Client: The target is the CRISPR type III-B/RAMP module-associated protein Cmr5, from an Ignavibacteriota bacterium.

Target sequence: MNKEILNKVKVSFAQGEREFQNAKQNLNVYYDGKIRTIARRAVGFYVDGYVIFTNKKHYGNSFMNHLRGLENDKTIPTEINNSASALTMKMKNEELTGKEAIKHAEILISFCKEELNKFIIKENRNEI

Starting minibinder: MSEKLLKALKKALKFGKEYMKEEDYEDLAEEIKEAIEHNDDEQLQILINIMKGYAKYLKEKKKQ

Backbone model:
Amino acid sequence: MNKEILNKVKVSFAQGEREFQNAKQNLNVYYDGKIRTIARRAVGFYVDGYVIFTNKKHYGNSFMNHLRGLENDKTIPTEINNSASALTMKMKNEELTGKEAIKHAEILISFCKEELNKFIIKENRNEI
Amino acid sequence: MSEKLLKALKKALKFGKEYMKEEDYEDLAEEIKEAIEHNDDEQLQILINIMKGYAKYLKEKKKQ
């Protein structure tokens, strides 16, 4: 992975992390719908980076498209599909509280981070 | 809610209804309703932009 691409990925991840921390810090201050939106945006920024290093441009360009991309992508673990689905679905019950939205966002964010680490390790091996 | 924000909301709802799948539109419309109930114009603007962006994406995809 060239340095410019890696930097773009890291910038996107940093934006996502700021939004994710905003959601966590305000969990007991904001109403659930607002927390859900912030959590979705956080994942969207992380997926921006994920799309860059995996070349999955077909996910589209909005954070809702990014969530739908993860939801429908048969090349990634079913657990990730399920968390993306849960985070995008508007269920007017306790299943998607602000706390649950943060839980699903953390799963998806961890996935993006782990996939970048795997990609960096693979790229280092191929450079030799 | 400002007059500018209300106008933007009406446009977004019309655009979203025309291009989005019904279940996606209704999910987002319910989040919009919640923001209005909380008098949260910041959240409302974010949700309006989401609906407009998604509807625009779907509109452009149909032209392909």

Consultant: All structures and binding effects here are computed rather than measured, so they may be mistaken.

Client: What does Q to M at position 43, in the binder's third helix, do?

Consultant: The predicted effect is positive. Q43 hydrogen-bonds to the target's T37 and G33 backbone. Methionine gives up those bonds and lies against K34 and T37, suggesting that this spot suits a flexible, nonpolar side chain. This variant becomes the parent.

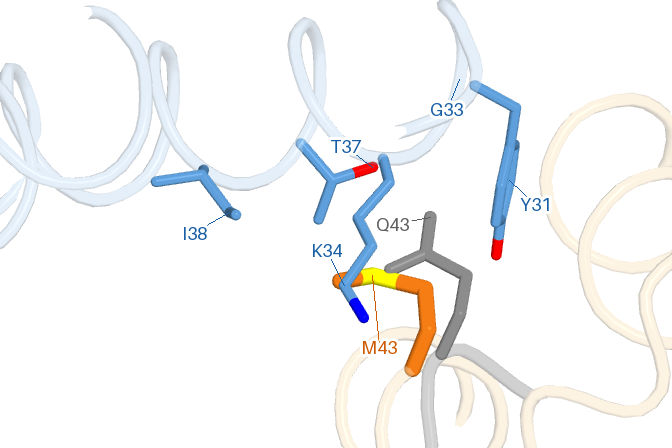
Q to M at position 43 near target G33, K34 and T37, with the old side chain gray, the new one orange and target residues blue. These views use one predicted model apiece and draw its polar contacts as dashes; the text follows the consensus of the predictions, so the two can differ.

Client: And I to E at position 50, on the same helix?

Consultant: It comes out ahead in the prediction. Isoleucine only grazes the target's T37 and M64, whereas glutamate hydrogen-bonds to S62 and the F63 backbone. The carboxylate probably supplies acceptors that hydrocarbon cannot. The parent now carries M43 and E50.

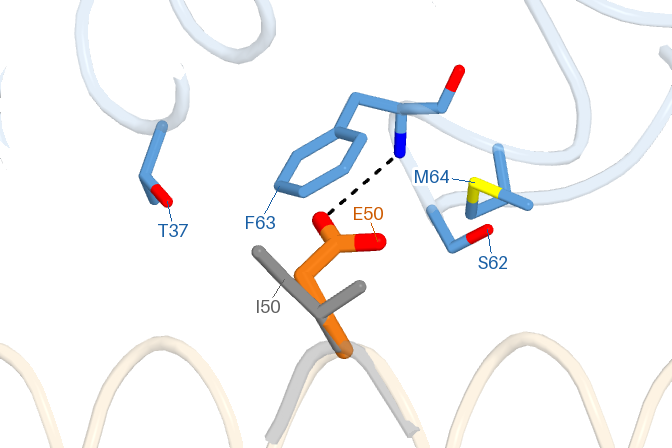
I to E at position 50, with target S62, F63 and M64.

Client: What about E to Y at position 50?

Consultant: That is a much poorer predicted binder. Tyrosine still touches the target's F63 but loses glutamate's hydrogen bonds, and ring contact apparently cannot replace them.

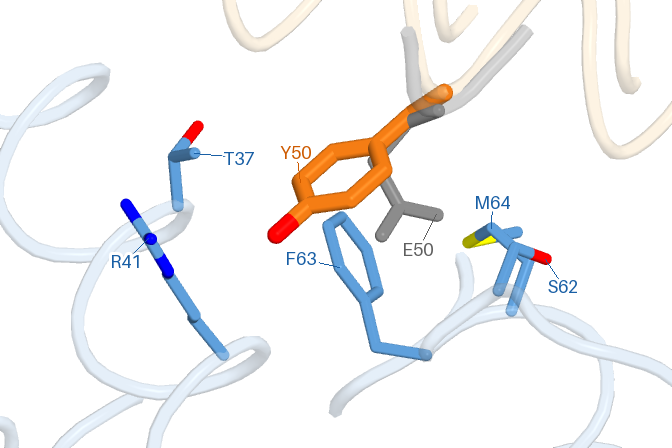
E to Y at position 50, with target S62 and F63.

Client: How does E to I at position 34, in the second helix, fare?

Consultant: It is predicted to destabilize the complex greatly. The binder's E34 forms salt bridges with target R36 and K90, hydrogen-bonds to the G33 backbone and rests against Y31. Isoleucine retains only the Y31 contact.

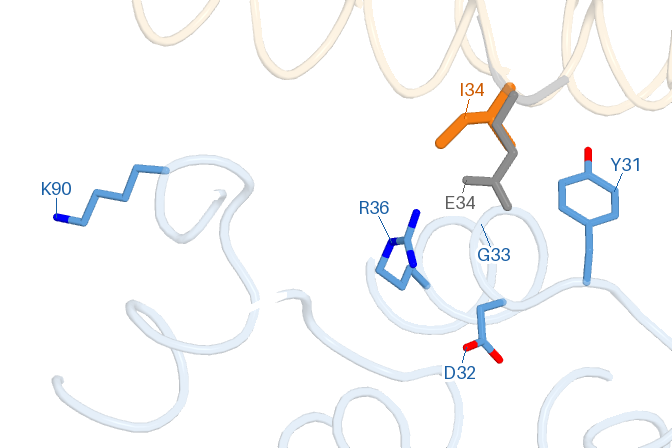
E to I at position 34, with target Y31, G33, R36 and K90.

Client: And E to F at position 34?

Consultant: This also falls far behind in the prediction. Phenylalanine meets the target's Y31 but cannot make glutamate's polar bonds. Both hydrophobic replacements remove a negative charge beside R36, which is the likely cost.

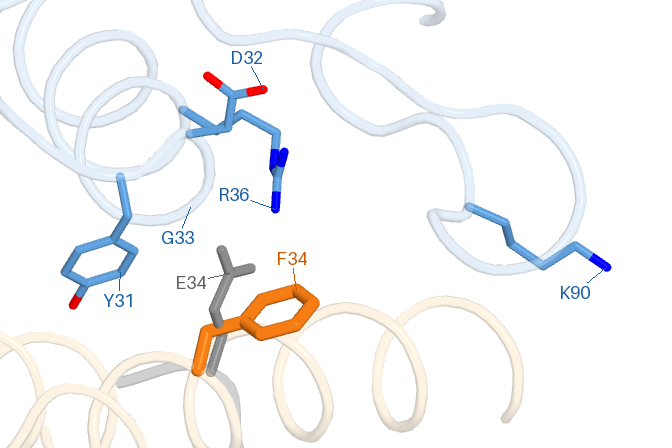
E to F at position 34, with target Y31, G33 and R36.

Client: What happens with L to Y at position 28 plus H to N at position 38?

Consultant: The predicted effect is strongly negative. L28 has no lasting target contact, while tyrosine reaches M64, and asparagine touches target Y31 as histidine does. Elsewhere, the binder's D24 loses contact with M64, and E50 lies less closely against S62. Neither substitution can be blamed individually.

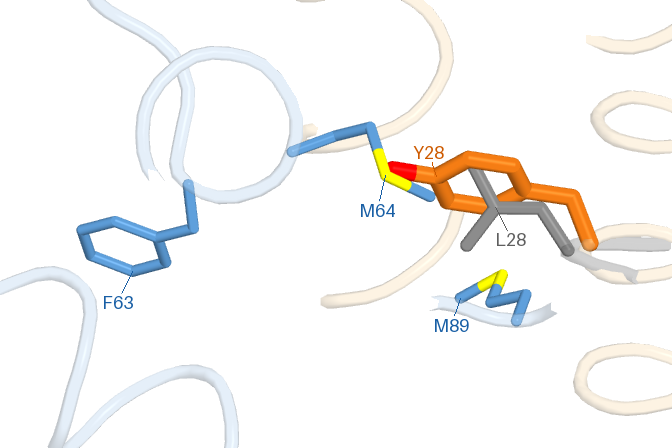
L to Y at position 28, with target F63, M64 and M89.

Client: And D to E at position 27 with M to L at position 43?

Consultant: The pair is a poorer predicted binder. Residue 27 exchanges a hydrogen bond to the target's M91 backbone for an R40 salt bridge and M64 contact. Leucine keeps methionine's partners and adds target Y31. The binder's E30 and E34 both lose K90, which may offset those gains, but the substitutions' effects cannot be separated.

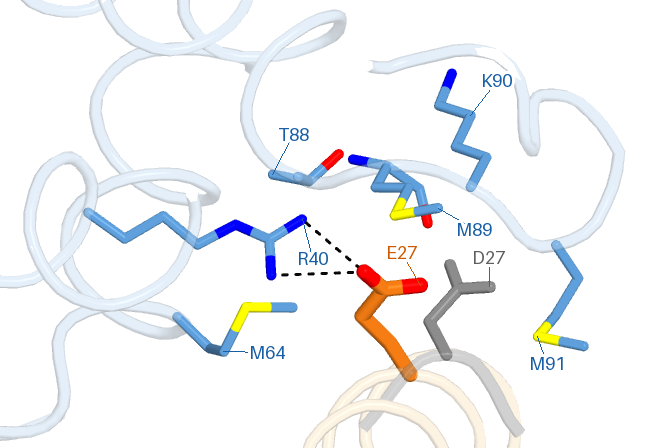
D to E at position 27, with target R40, M64 and M91.

Client: What does H to L at position 38 do on its own?

Consultant: It comes out far behind in the prediction, and the binder docks differently. Histidine sits against the target's Y31, while leucine ends up by M64 and N65. The polar ring may help set the parent's orientation.

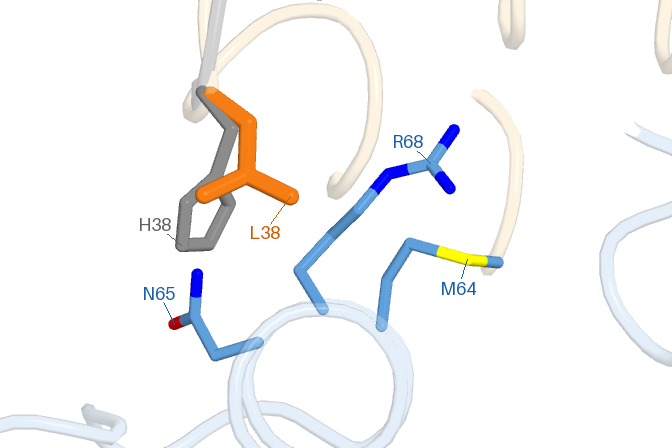
H to L at position 38, with the old binder overlaid on the new pose near target M64 and N65.

Client: How about L to D at position 47, in the third helix?

Consultant: The variant is a far poorer predicted binder. Leucine's nonpolar contact with the target's T37 becomes a hydrogen bond. That bond probably cannot repay the cost of stripping water from a charged group.

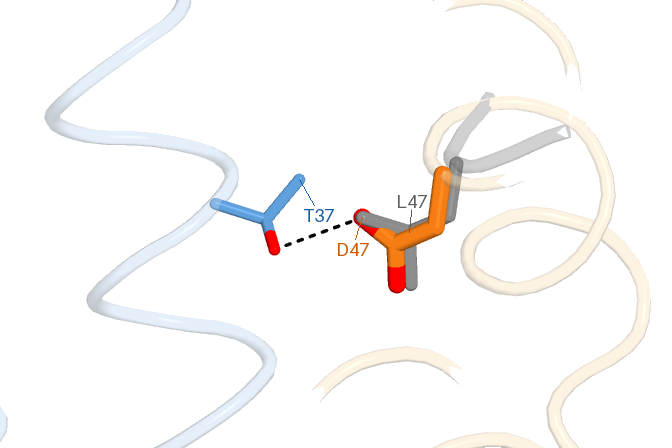
L to D at position 47, with target T37.

Client: And D to I at position 40, in the loop between those helices?

Consultant: The predicted effect is severely negative. Aspartate hydrogen-bonds to the target's Y31 and pairs with K34, neither of which isoleucine's side chain can do. The variant has no reliable pose, so its contacts are unknown, but D40 looks like an anchor.

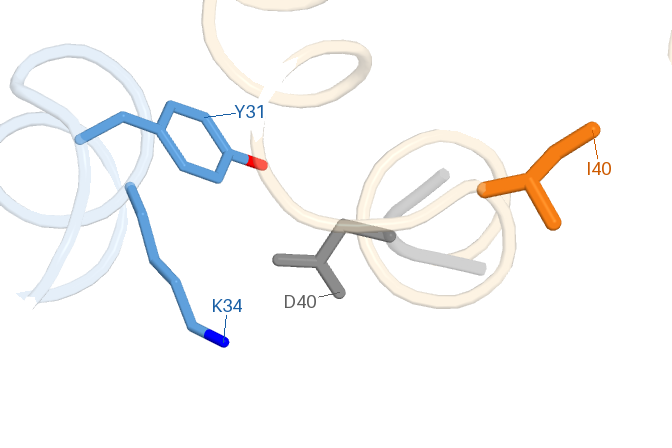
D to I at position 40, with the variant overlaid on the parent's pose near target Y31 and K34.

Client: What about Y to M at position 57, late in the third helix?

Consultant: The prediction is essentially unchanged. Tyrosine touches the target's Y59 and N65, and methionine keeps only N65. The binder's E50 also loses its S62 hydrogen bond. The ring seems dispensable, but with no gain the parent keeps Y57.

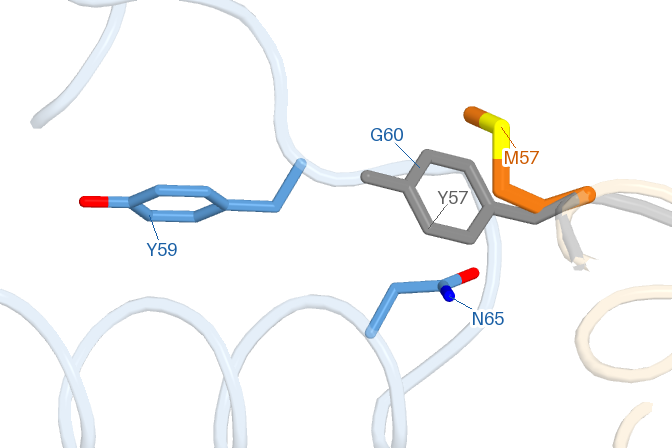
Y to M at position 57, with target Y59 and N65.

Client: Next, E to Q at position 31 with I to T at position 46?

Consultant: Together they are predicted to destabilize the complex. The binder's E31 bridges target R36 and R40; neutral glutamine merely touches R36 and hydrogen-bonds to T37. Threonine hydrogen-bonds to R41, where isoleucine makes nonpolar contact. The lost charge pairing is a plausible cause, though neither substitution is isolated.

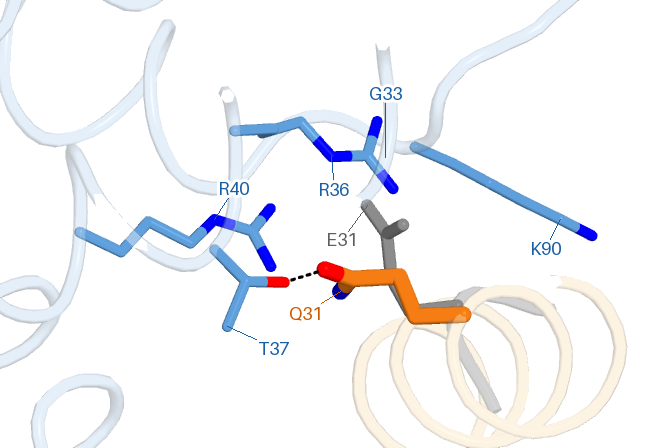
E to Q at position 31, with target R36, T37 and R40.

Client: And I to E at position 46 with Y to E at position 54?

Consultant: This variant lands far behind in the prediction. E46 adds a salt bridge to the target's R41. Y54 lies across M64 and N65, whereas E54 only hydrogen-bonds to N65, and the binder's E50 loses S62. Uncovering M64 may outweigh the new bridge, but either substitution could contribute.

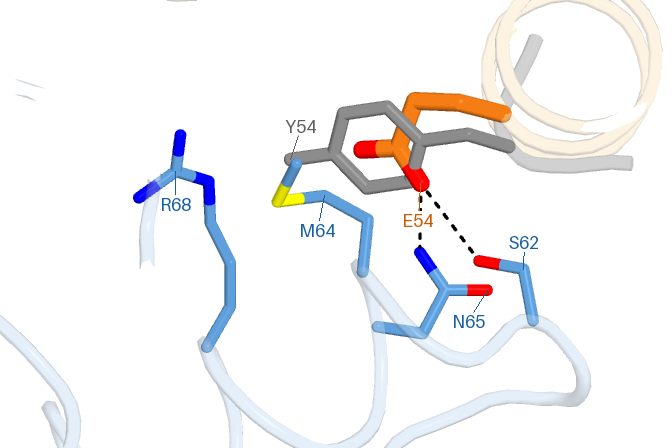
Y to E at position 54, with target S62, M64 and N65.

Client: What does E to R at position 50 do?

Consultant: It gives a much poorer predicted binder. Arginine touches the target's F63 but drops glutamate's hydrogen bonds and brings positive charge near R41. Like tyrosine, it seems unable to replace the acceptors, and repulsion may add to the cost.

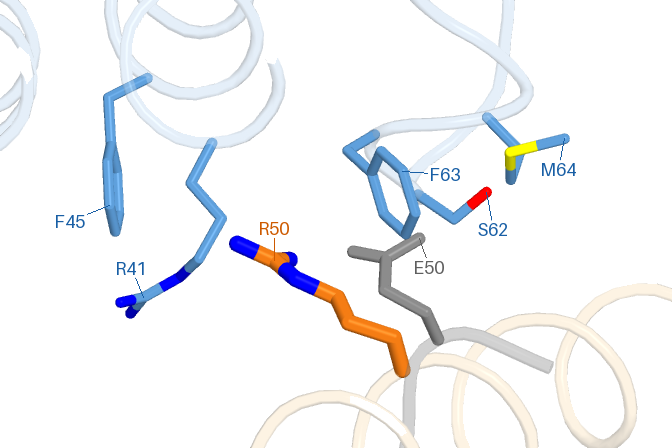
E to R at position 50, with target R41, S62 and F63.

Client: And D to E at position 24 with E to K at position 50?

Consultant: The predicted effect is strongly negative. E24 keeps aspartate's salt bridge to the target's R68 but loses M64. Lysine touches M64, forfeits the bonds to S62 and F63, and sits near positive R40. This fits the other results at position 50, although E24 may share responsibility.

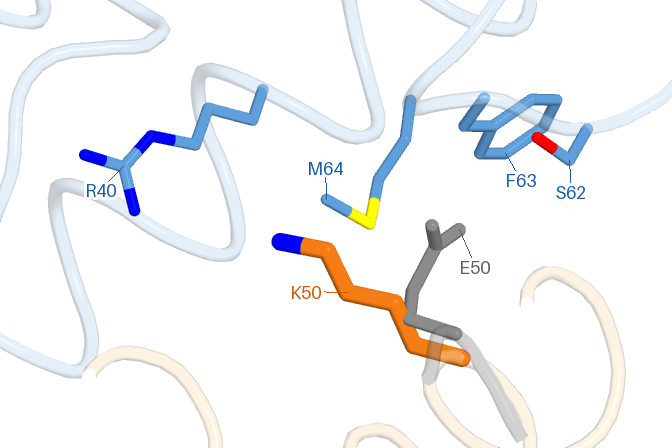
E to K at position 50, with target R40, S62, F63 and M64.

Client: How about D to L at position 27 with L to E at position 58?

Consultant: This combination is predicted to stabilize the complex. Leucine trades aspartate's bond to the target's M91 backbone for contact with M64, T88 and M89, and the binder's L28 now reaches M64 too. L58 has no regular target contact, and E58 only brushes N65. Hydrophobic burial at position 27 is the likelier explanation, though it is not isolated. Both substitutions join the parent.

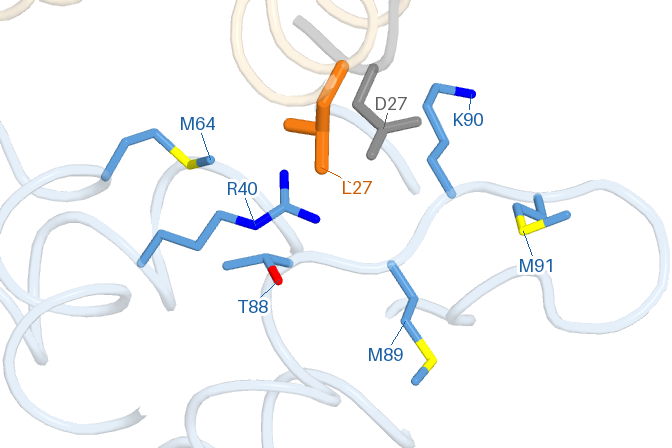
D to L at position 27, with target M64, T88, M89 and M91.

Client: Then L to T at position 27?

Consultant: It trails the new parent by a wide margin in the prediction, and the binding pose shifts. Residue 27 leaves the target's M64, T88 and M89 for T37 and R41, hydrogen-bonding to the arginine. Threonine may be too small and polar to hold leucine's patch.

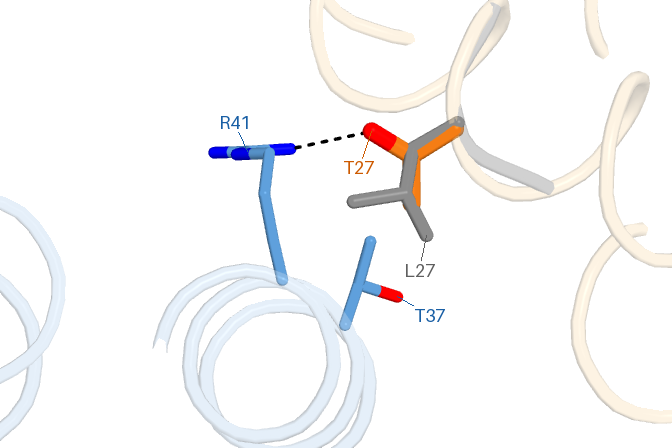
L to T at position 27, with the old binder overlaid on the new pose near target T37 and R41.

Client: And D to W at position 24 with E to D at position 34?

Consultant: The predicted effect is about neutral, so the parent stays. Tryptophan gives up the salt bridge to the target's R68 but spreads over M64, R68, T88 and K90. D34 keeps target Y31 while losing the bonds to G33 and R36. A gain may cancel a loss, or aspartate's retained charge may suffice.

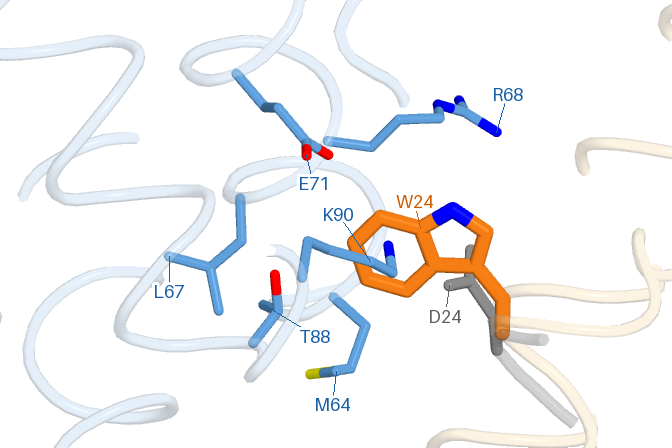
D to W at position 24, with target M64, R68, T88 and K90.

Client: Which design is best overall?

Consultant: The one carrying L27, M43, E50 and E58, a far better predicted binder than the start.

Final sequence: MSEKLLKALKKALKFGKEYMKEEDYELLAEEIKEAIEHNDDEMLQILINEMKGYAKYEKEKKKQ

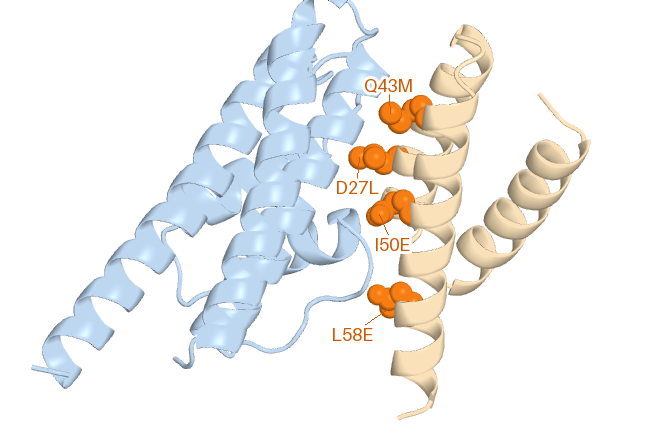
The final complex, with the target pale blue, the binder pale orange and side chains that differ from the start as orange spheres.

Client: So what does this target want from a binder?

Consultant: The predictions favor well-placed acids around nonpolar contacts. The binder's E50 accepts hydrogen bonds from target S62 and the backbone of F63 and M64, while D40 engages Y31 and K34. The binder's E34 pairs with target R36, and E31 with R36 and R40, though the evidence for E31 comes from a double substitution.

Hydrophobic side chains are favored at binder positions 43 and 47, against target T37, and leucine at 27, against M64, T88 and M89. H38 is worth keeping beside target Y31, and probably Y54 over M64 and N65. Position 57 tolerates methionine, and position 24 accepts tryptophan, at least alongside D34.

The predictions argue against hydrophobic replacements at binder positions 34, 38 and 40, tyrosine or positive charge at 50, aspartate at 47 and threonine at 27. An added salt bridge or hydrogen bond is no guarantee of better predicted binding when it comes at the expense of existing contacts.